# A minibinder against a Hyphomicrobiales plasmid stabilization protein

The surface covered by this binder was a helical face of a plasmid stabilization protein from Hyphomicrobiales, with a basic end, a hydrophobic middle and an acidic far end. A 94-residue minibinder lay across it, using its helices 3 and 4.

Target sequence: MAAVVYSKRARADMLDLWLWIAEKNGPPIADTVIDRIEQRISSLERHPQMGPKRPDIARGARILVIERWLVLYTCDSDDVRIVRVIDGASDLRDIGWEE

Starting binder: EKERKRKRKIRKLLKKLIRKLRKAVKKKGSDDEDEDFDFDDADLKSLDKETLAKLAKFIEKVKDRMSTSEIMELLVMLWDIIRMMREINREKQQ

All structures and binding outcomes here were computer predictions, not measurements. Each candidate was built from and compared with the parent sequence, meaning the best design up to that point. Replacements were always in the binder.

## Helix 4 at the target's Asp35 and Leu15

The first candidate had tyrosine in place of Arg90 and was likely a far poorer binder than the parent. Arg90 had formed a salt bridge with the target's Asp35, which a neutral ring cannot do. No reliable bound structure emerged, suggesting that the charge pair mattered.

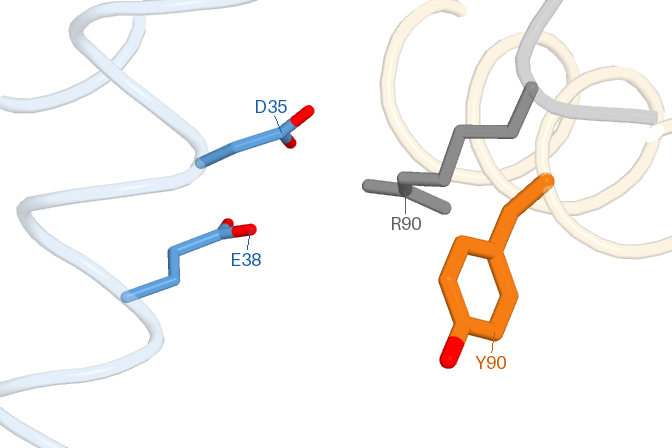
Tyrosine in place of Arg90 near the target's Asp35 and Glu38, with the old side chain gray, the new one orange and target residues blue. Here and below, any dashes link polar atoms that lie close in one sampled model; the description keeps to bonds found in a majority of the models.

Predicted binding with glycine in place of Ala53 and valine in place of Leu75 was worse than the parent's. Val75 kept leucine's contact with the target's Leu15 and added Ala12, while Gly53 only grazed Leu19 and the binder's Met72 lost the target's Arg9. Glycine and valine both suit helices less well than the residues they replaced, so either could have been responsible.

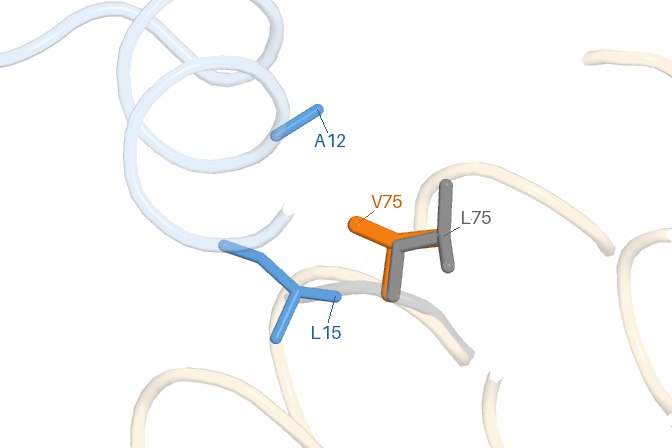
Valine in place of Leu75, with the target's Ala12 and Leu15.

With leucine in place of Arg90, predicted affinity decreased sharply. Again the complex could not be modelled with confidence. An aliphatic side chain had fared no better than an aromatic one, which pointed to the lost charge opposite the target's Asp35.

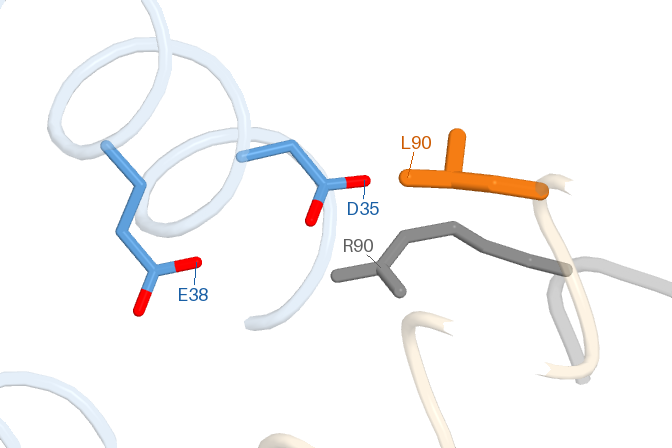
Leucine in place of Arg90, with the target's Asp35 and Glu38.

## Helix 3 and the start of helix 4

Glycine in place of Lys49, together with glutamate in place of Thr68, gave a likely better binder. Lys49 had rested on the target's Trp18 and Pro27 and paired with Asp31. Glycine kept little of this, and the binder's Arg86 also lost its bridge to Asp31. However, the binder's Glu50, Ala53 and Lys57 now met the target's Pro27, Trp18 and Glu23, respectively, so removing the lysine may have let helix 3 settle closer. Position 68 made no lasting contact either way, but its share could not be separated. Both replacements entered the parent sequence.

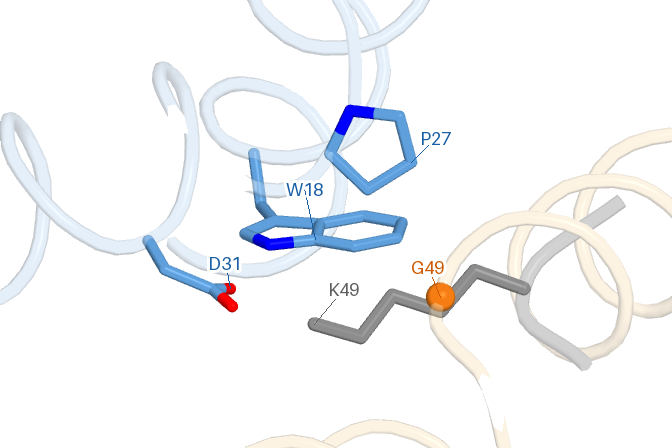
Glycine in place of Lys49, with the target's Trp18, Pro27 and Asp31.

Modelled binding with aspartate in place of Glu73 was on par with the new parent's. Aspartate formed a salt bridge with the target's Lys8, where glutamate had had no consistent partner. Exposed ion pairs often gain little over contact with water, which may explain the tie. Glu73 stayed.

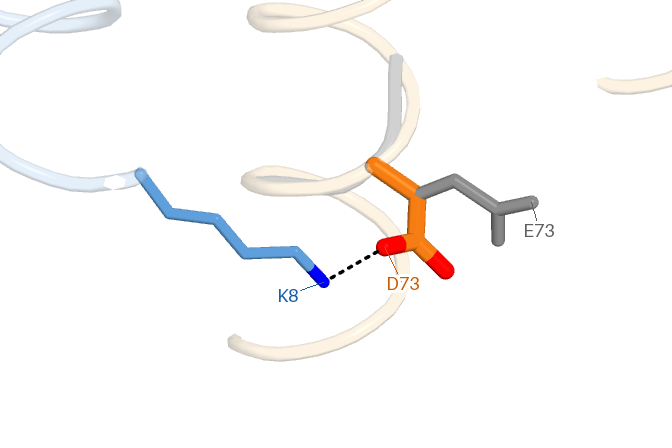
Aspartate in place of Glu73, with the target's Lys8.

With methionine in place of Ala56, expected affinity fell a long way. Both residues touched the target's Leu19, but the recently gained contacts of the binder's Glu50, Ala53 and Lys57 disappeared. The binder's Met72 regained the target's Arg9, and Arg86 regained Asp31, so the binder seemed to have shifted.

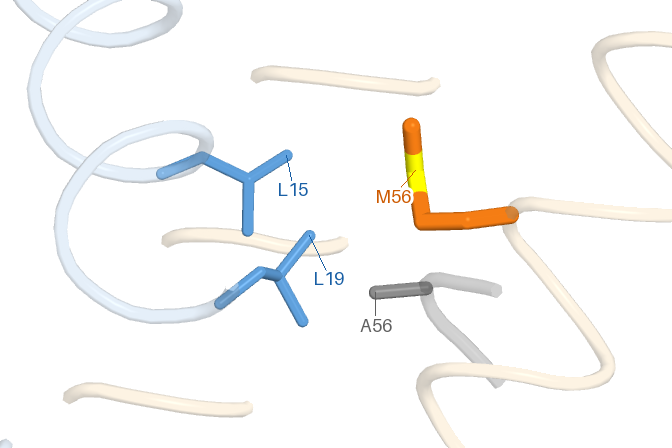
Methionine in place of Ala56, with the target's Leu15 and Leu19.

Lysine in place of Ala56 was likely on par with the parent. It lost the same helix 3 contacts as methionine, yet reached the target's Leu15 as well as Leu19 and formed a salt bridge with Asp16. Length alone therefore could not explain methionine's result. Both long side chains may have displaced the helix, with only lysine making up the cost. Ala56 was retained.

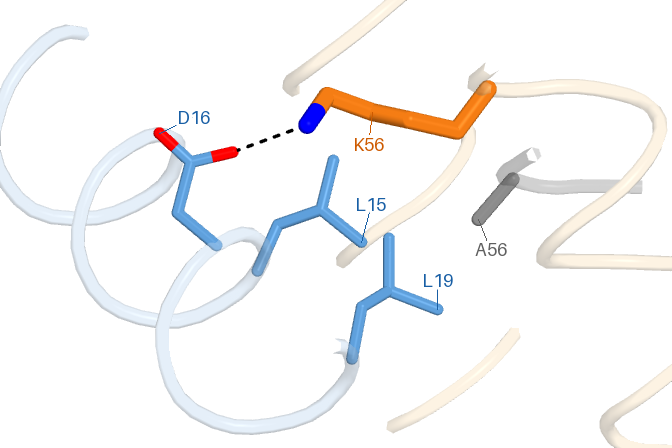
Lysine in place of Ala56, with the target's Leu15, Asp16 and Leu19.

## The hydrophobic middle and its charged borders

Predicted binding with alanine in place of Glu60 and leucine in place of Trp79 was much worse, and no dependable complex was obtained. Trp79 had spanned the target's Arg11, Met14, Leu15, Trp18 and Ile34, whereas Glu60 had sat near the like-charged Asp16. Losing the broad ring seemed the likelier cause, although neither replacement was tested alone.

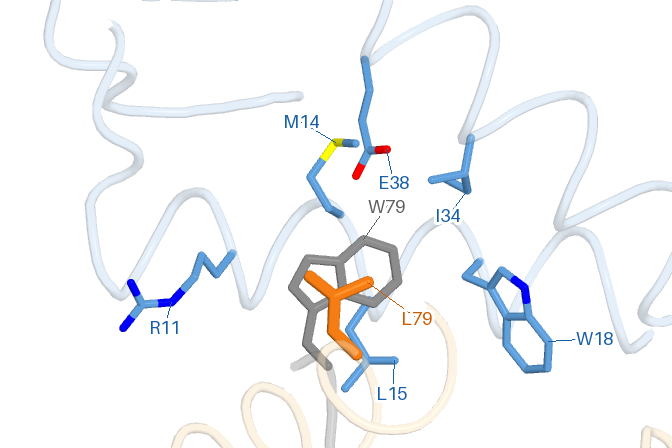
Leucine in place of Trp79, with the target's Arg11, Met14, Leu15, Trp18, Ile34 and Glu38.

With asparagine in place of Asp80 and arginine in place of Asn89, modelled affinity decreased. Arg89 turned a glancing contact with the target's Asp31 into a salt bridge, but position 80 lost its charge and its light touch on Arg11. The binder's Glu50, Ala53 and Lys57 also lost their packing. Either replacement could have caused the decline.

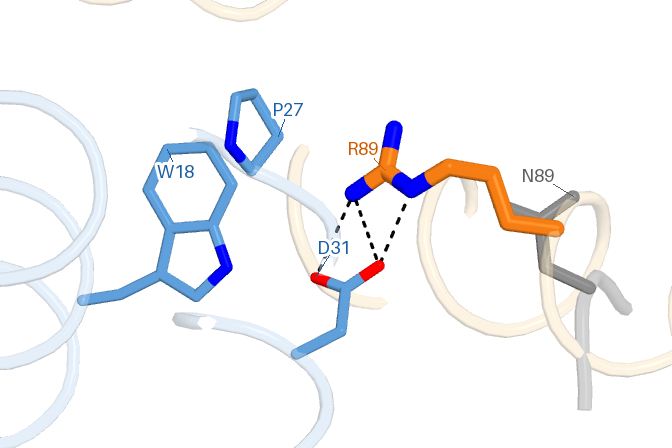
Arginine in place of Asn89, with the target's Trp18, Pro27 and Asp31.

Alanine in place of Val76, combined with methionine in place of Arg90, made a likely far poorer binder, with no trustworthy bound structure. Val76 had leaned on the target's Lys8 and Arg11, and Arg90 had paired with Asp35. The result fitted the earlier Arg90 replacements, but this candidate could not apportion the loss.

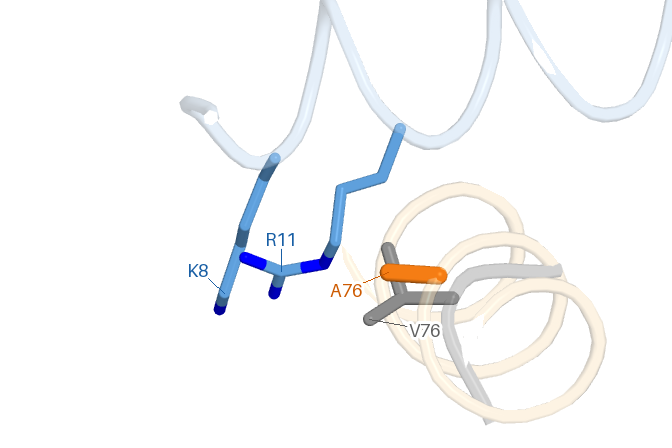
Alanine in place of Val76, with the target's Lys8 and Arg11.

Expected binding with aspartate in place of Glu50 and lysine in place of Asn89 was about equal to the parent's. Asp50 preserved the contact with the target's Pro27, and Lys89 formed a salt bridge with Asp31. Once more, a new charge pair came without a net gain, and neither replacement was kept.

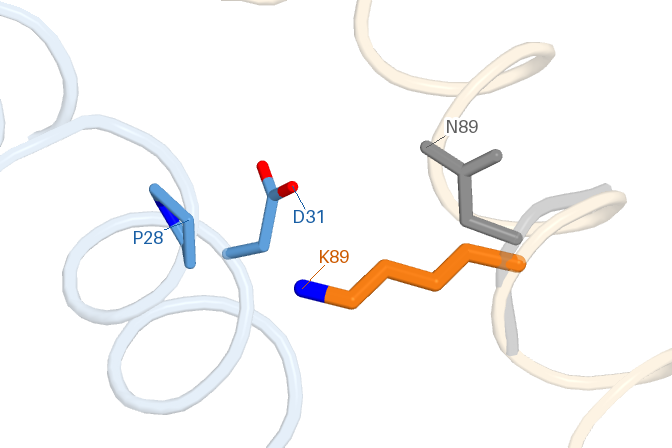
Lysine in place of Asn89, with the target's Pro28 and Asp31.

With phenylalanine in place of Trp79, predicted affinity roughly matched the parent's. The smaller ring held the target's Arg11, Met14 and Leu15 but no longer reached Trp18 or Ile34. The binder's Met72 and Leu75 picked up the target's Arg9 and Ala12, perhaps compensating, while Lys57 lost a salt bridge to Glu23. A smaller aromatic residue apparently sufficed, though Trp79 remained.

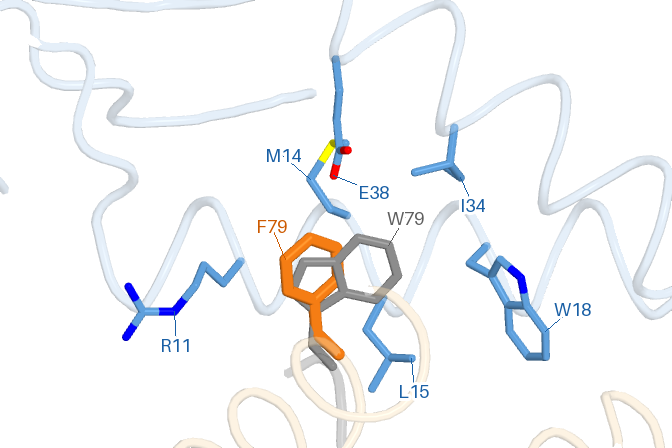
Phenylalanine in place of Trp79, with the target's Arg11, Met14, Leu15, Trp18, Ile34 and Glu38.

## The target's surface from Lys8 to Pro27

Leucine in place of Ala53 produced a likely better binder. Alanine had touched only the target's Trp18, while leucine extended to Ala22 and Pro27, plausibly burying more of this nonpolar patch. The binder's Glu60, Met72 and Leu75 also gained contacts with the target's Leu19, Arg9 and Ala12, respectively, although Lys57 gave up its bridge to Glu23. This became the parent sequence.

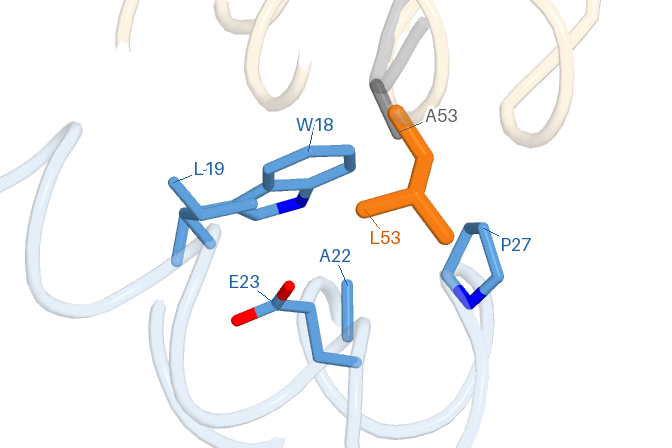
Leucine in place of Ala53, with the target's Trp18, Leu19, Ala22, Glu23 and Pro27.

Modelled binding with methionine in place of Leu75 was better than that of the updated parent. Both side chains lay against the target's Ala12 and Leu15, so the contacts alone did not explain the gain. The flexible, unbranched methionine may simply have fitted more closely. It was carried forward.

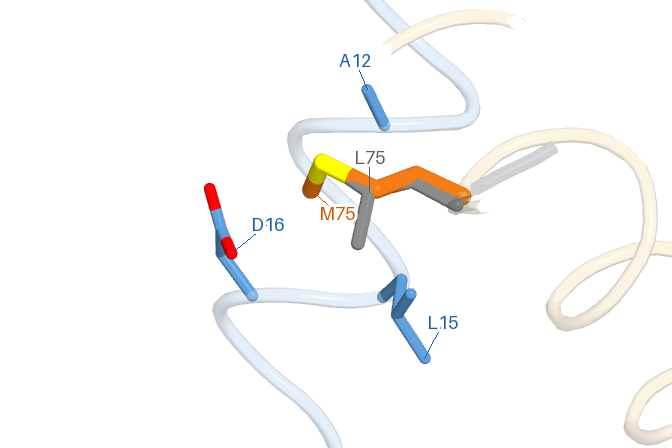
Methionine in place of Leu75, with the target's Ala12, Leu15 and Asp16.

With alanine in place of Val76, this time alone, expected affinity dropped steeply. Valine had nestled against the target's Lys8 and Arg11, whereas alanine lost Lys8 and only brushed Arg11. Those basic residues have long hydrocarbon stems, and covering them was probably valine's contribution.

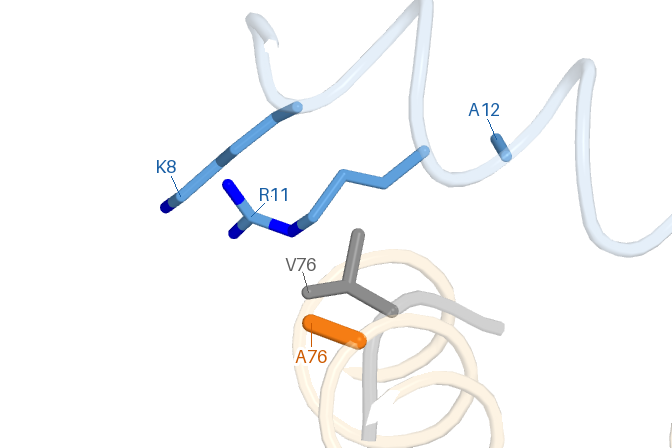
Alanine in place of Val76, with the target's Lys8, Arg11 and Ala12.

Glutamine in place of Lys57 likely bound about as well as the parent. It kept lysine's packing against the target's Glu23 and added a hydrogen bond to it. A positive charge thus appeared unnecessary here, but without a gain Lys57 stayed.

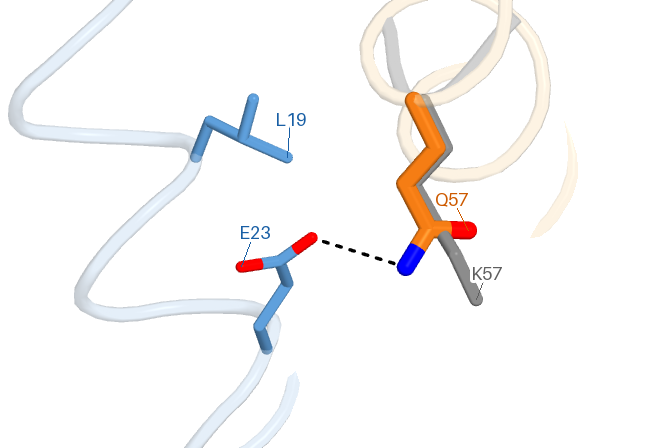
Glutamine in place of Lys57, with the target's Leu19 and Glu23.

Predicted binding with arginine in place of Leu53 was far worse. Arginine still touched the target's Trp18 and Ala22 and formed a salt bridge with Glu23, but it lost Pro27. The binder's Lys57 swapped packing on Glu23 for a salt bridge, and Asp80 lost its bridge to the target's Arg11. The new ion pairs apparently could not replace leucine's nonpolar fit.

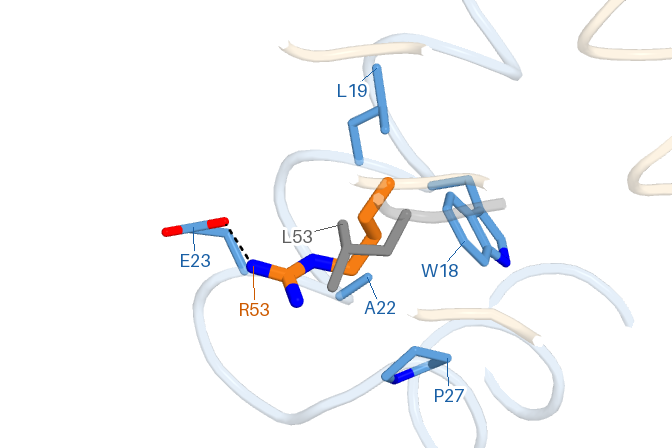
Arginine in place of Leu53, with the target's Trp18, Leu19, Ala22, Glu23 and Pro27.

## What this surface wanted

The best design carried glycine in place of Lys49, leucine in place of Ala53, glutamate in place of Thr68 and methionine in place of Leu75. It was predicted to bind far better than the starting design, with a confidently modelled interface.

Final binder: EKERKRKRKIRKLLKKLIRKLRKAVKKKGSDDEDEDFDFDDADLKSLDGETLLKLAKFIEKVKDRMSESEIMELMVMLWDIIRMMREINREKQQ

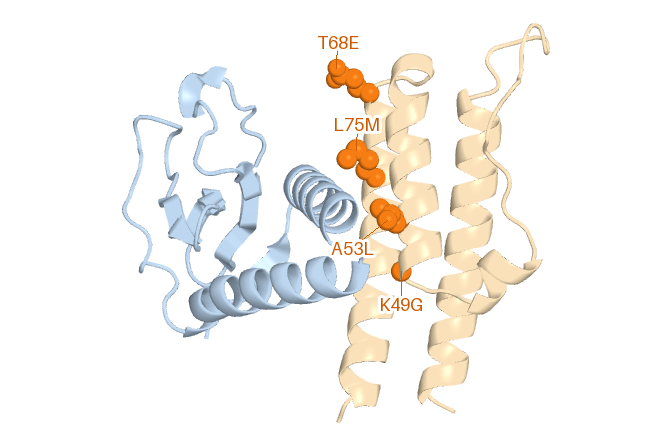
The final complex, with the target pale blue, the binder pale orange and side chains that differ from the start shown as orange spheres.

On helix 4, the predictions favored valine at 76 against the target's Lys8 and Arg11, methionine at 75 over Ala12 and Leu15, an aromatic ring at 79 by Met14 and Leu15, and arginine at 90 facing Asp35. The binder's Met72, Leu78, Ile82 and Arg86 also lined the interface but were never varied.

On helix 3, they favored leucine at 53 on the target's Trp18, Ala22 and Pro27, and accepted alanine or lysine at 56 and lysine or glutamine at 57. Glycine at 49 was supported only jointly with glutamate at 68.

The predictions argued against uncharged, hydrophobic replacements at 90, alanine at 76, methionine at 56 and arginine at 53. Candidates that added salt bridges never came out ahead, so the better prospect was to keep the Arg90 pairing and refine the nonpolar fit.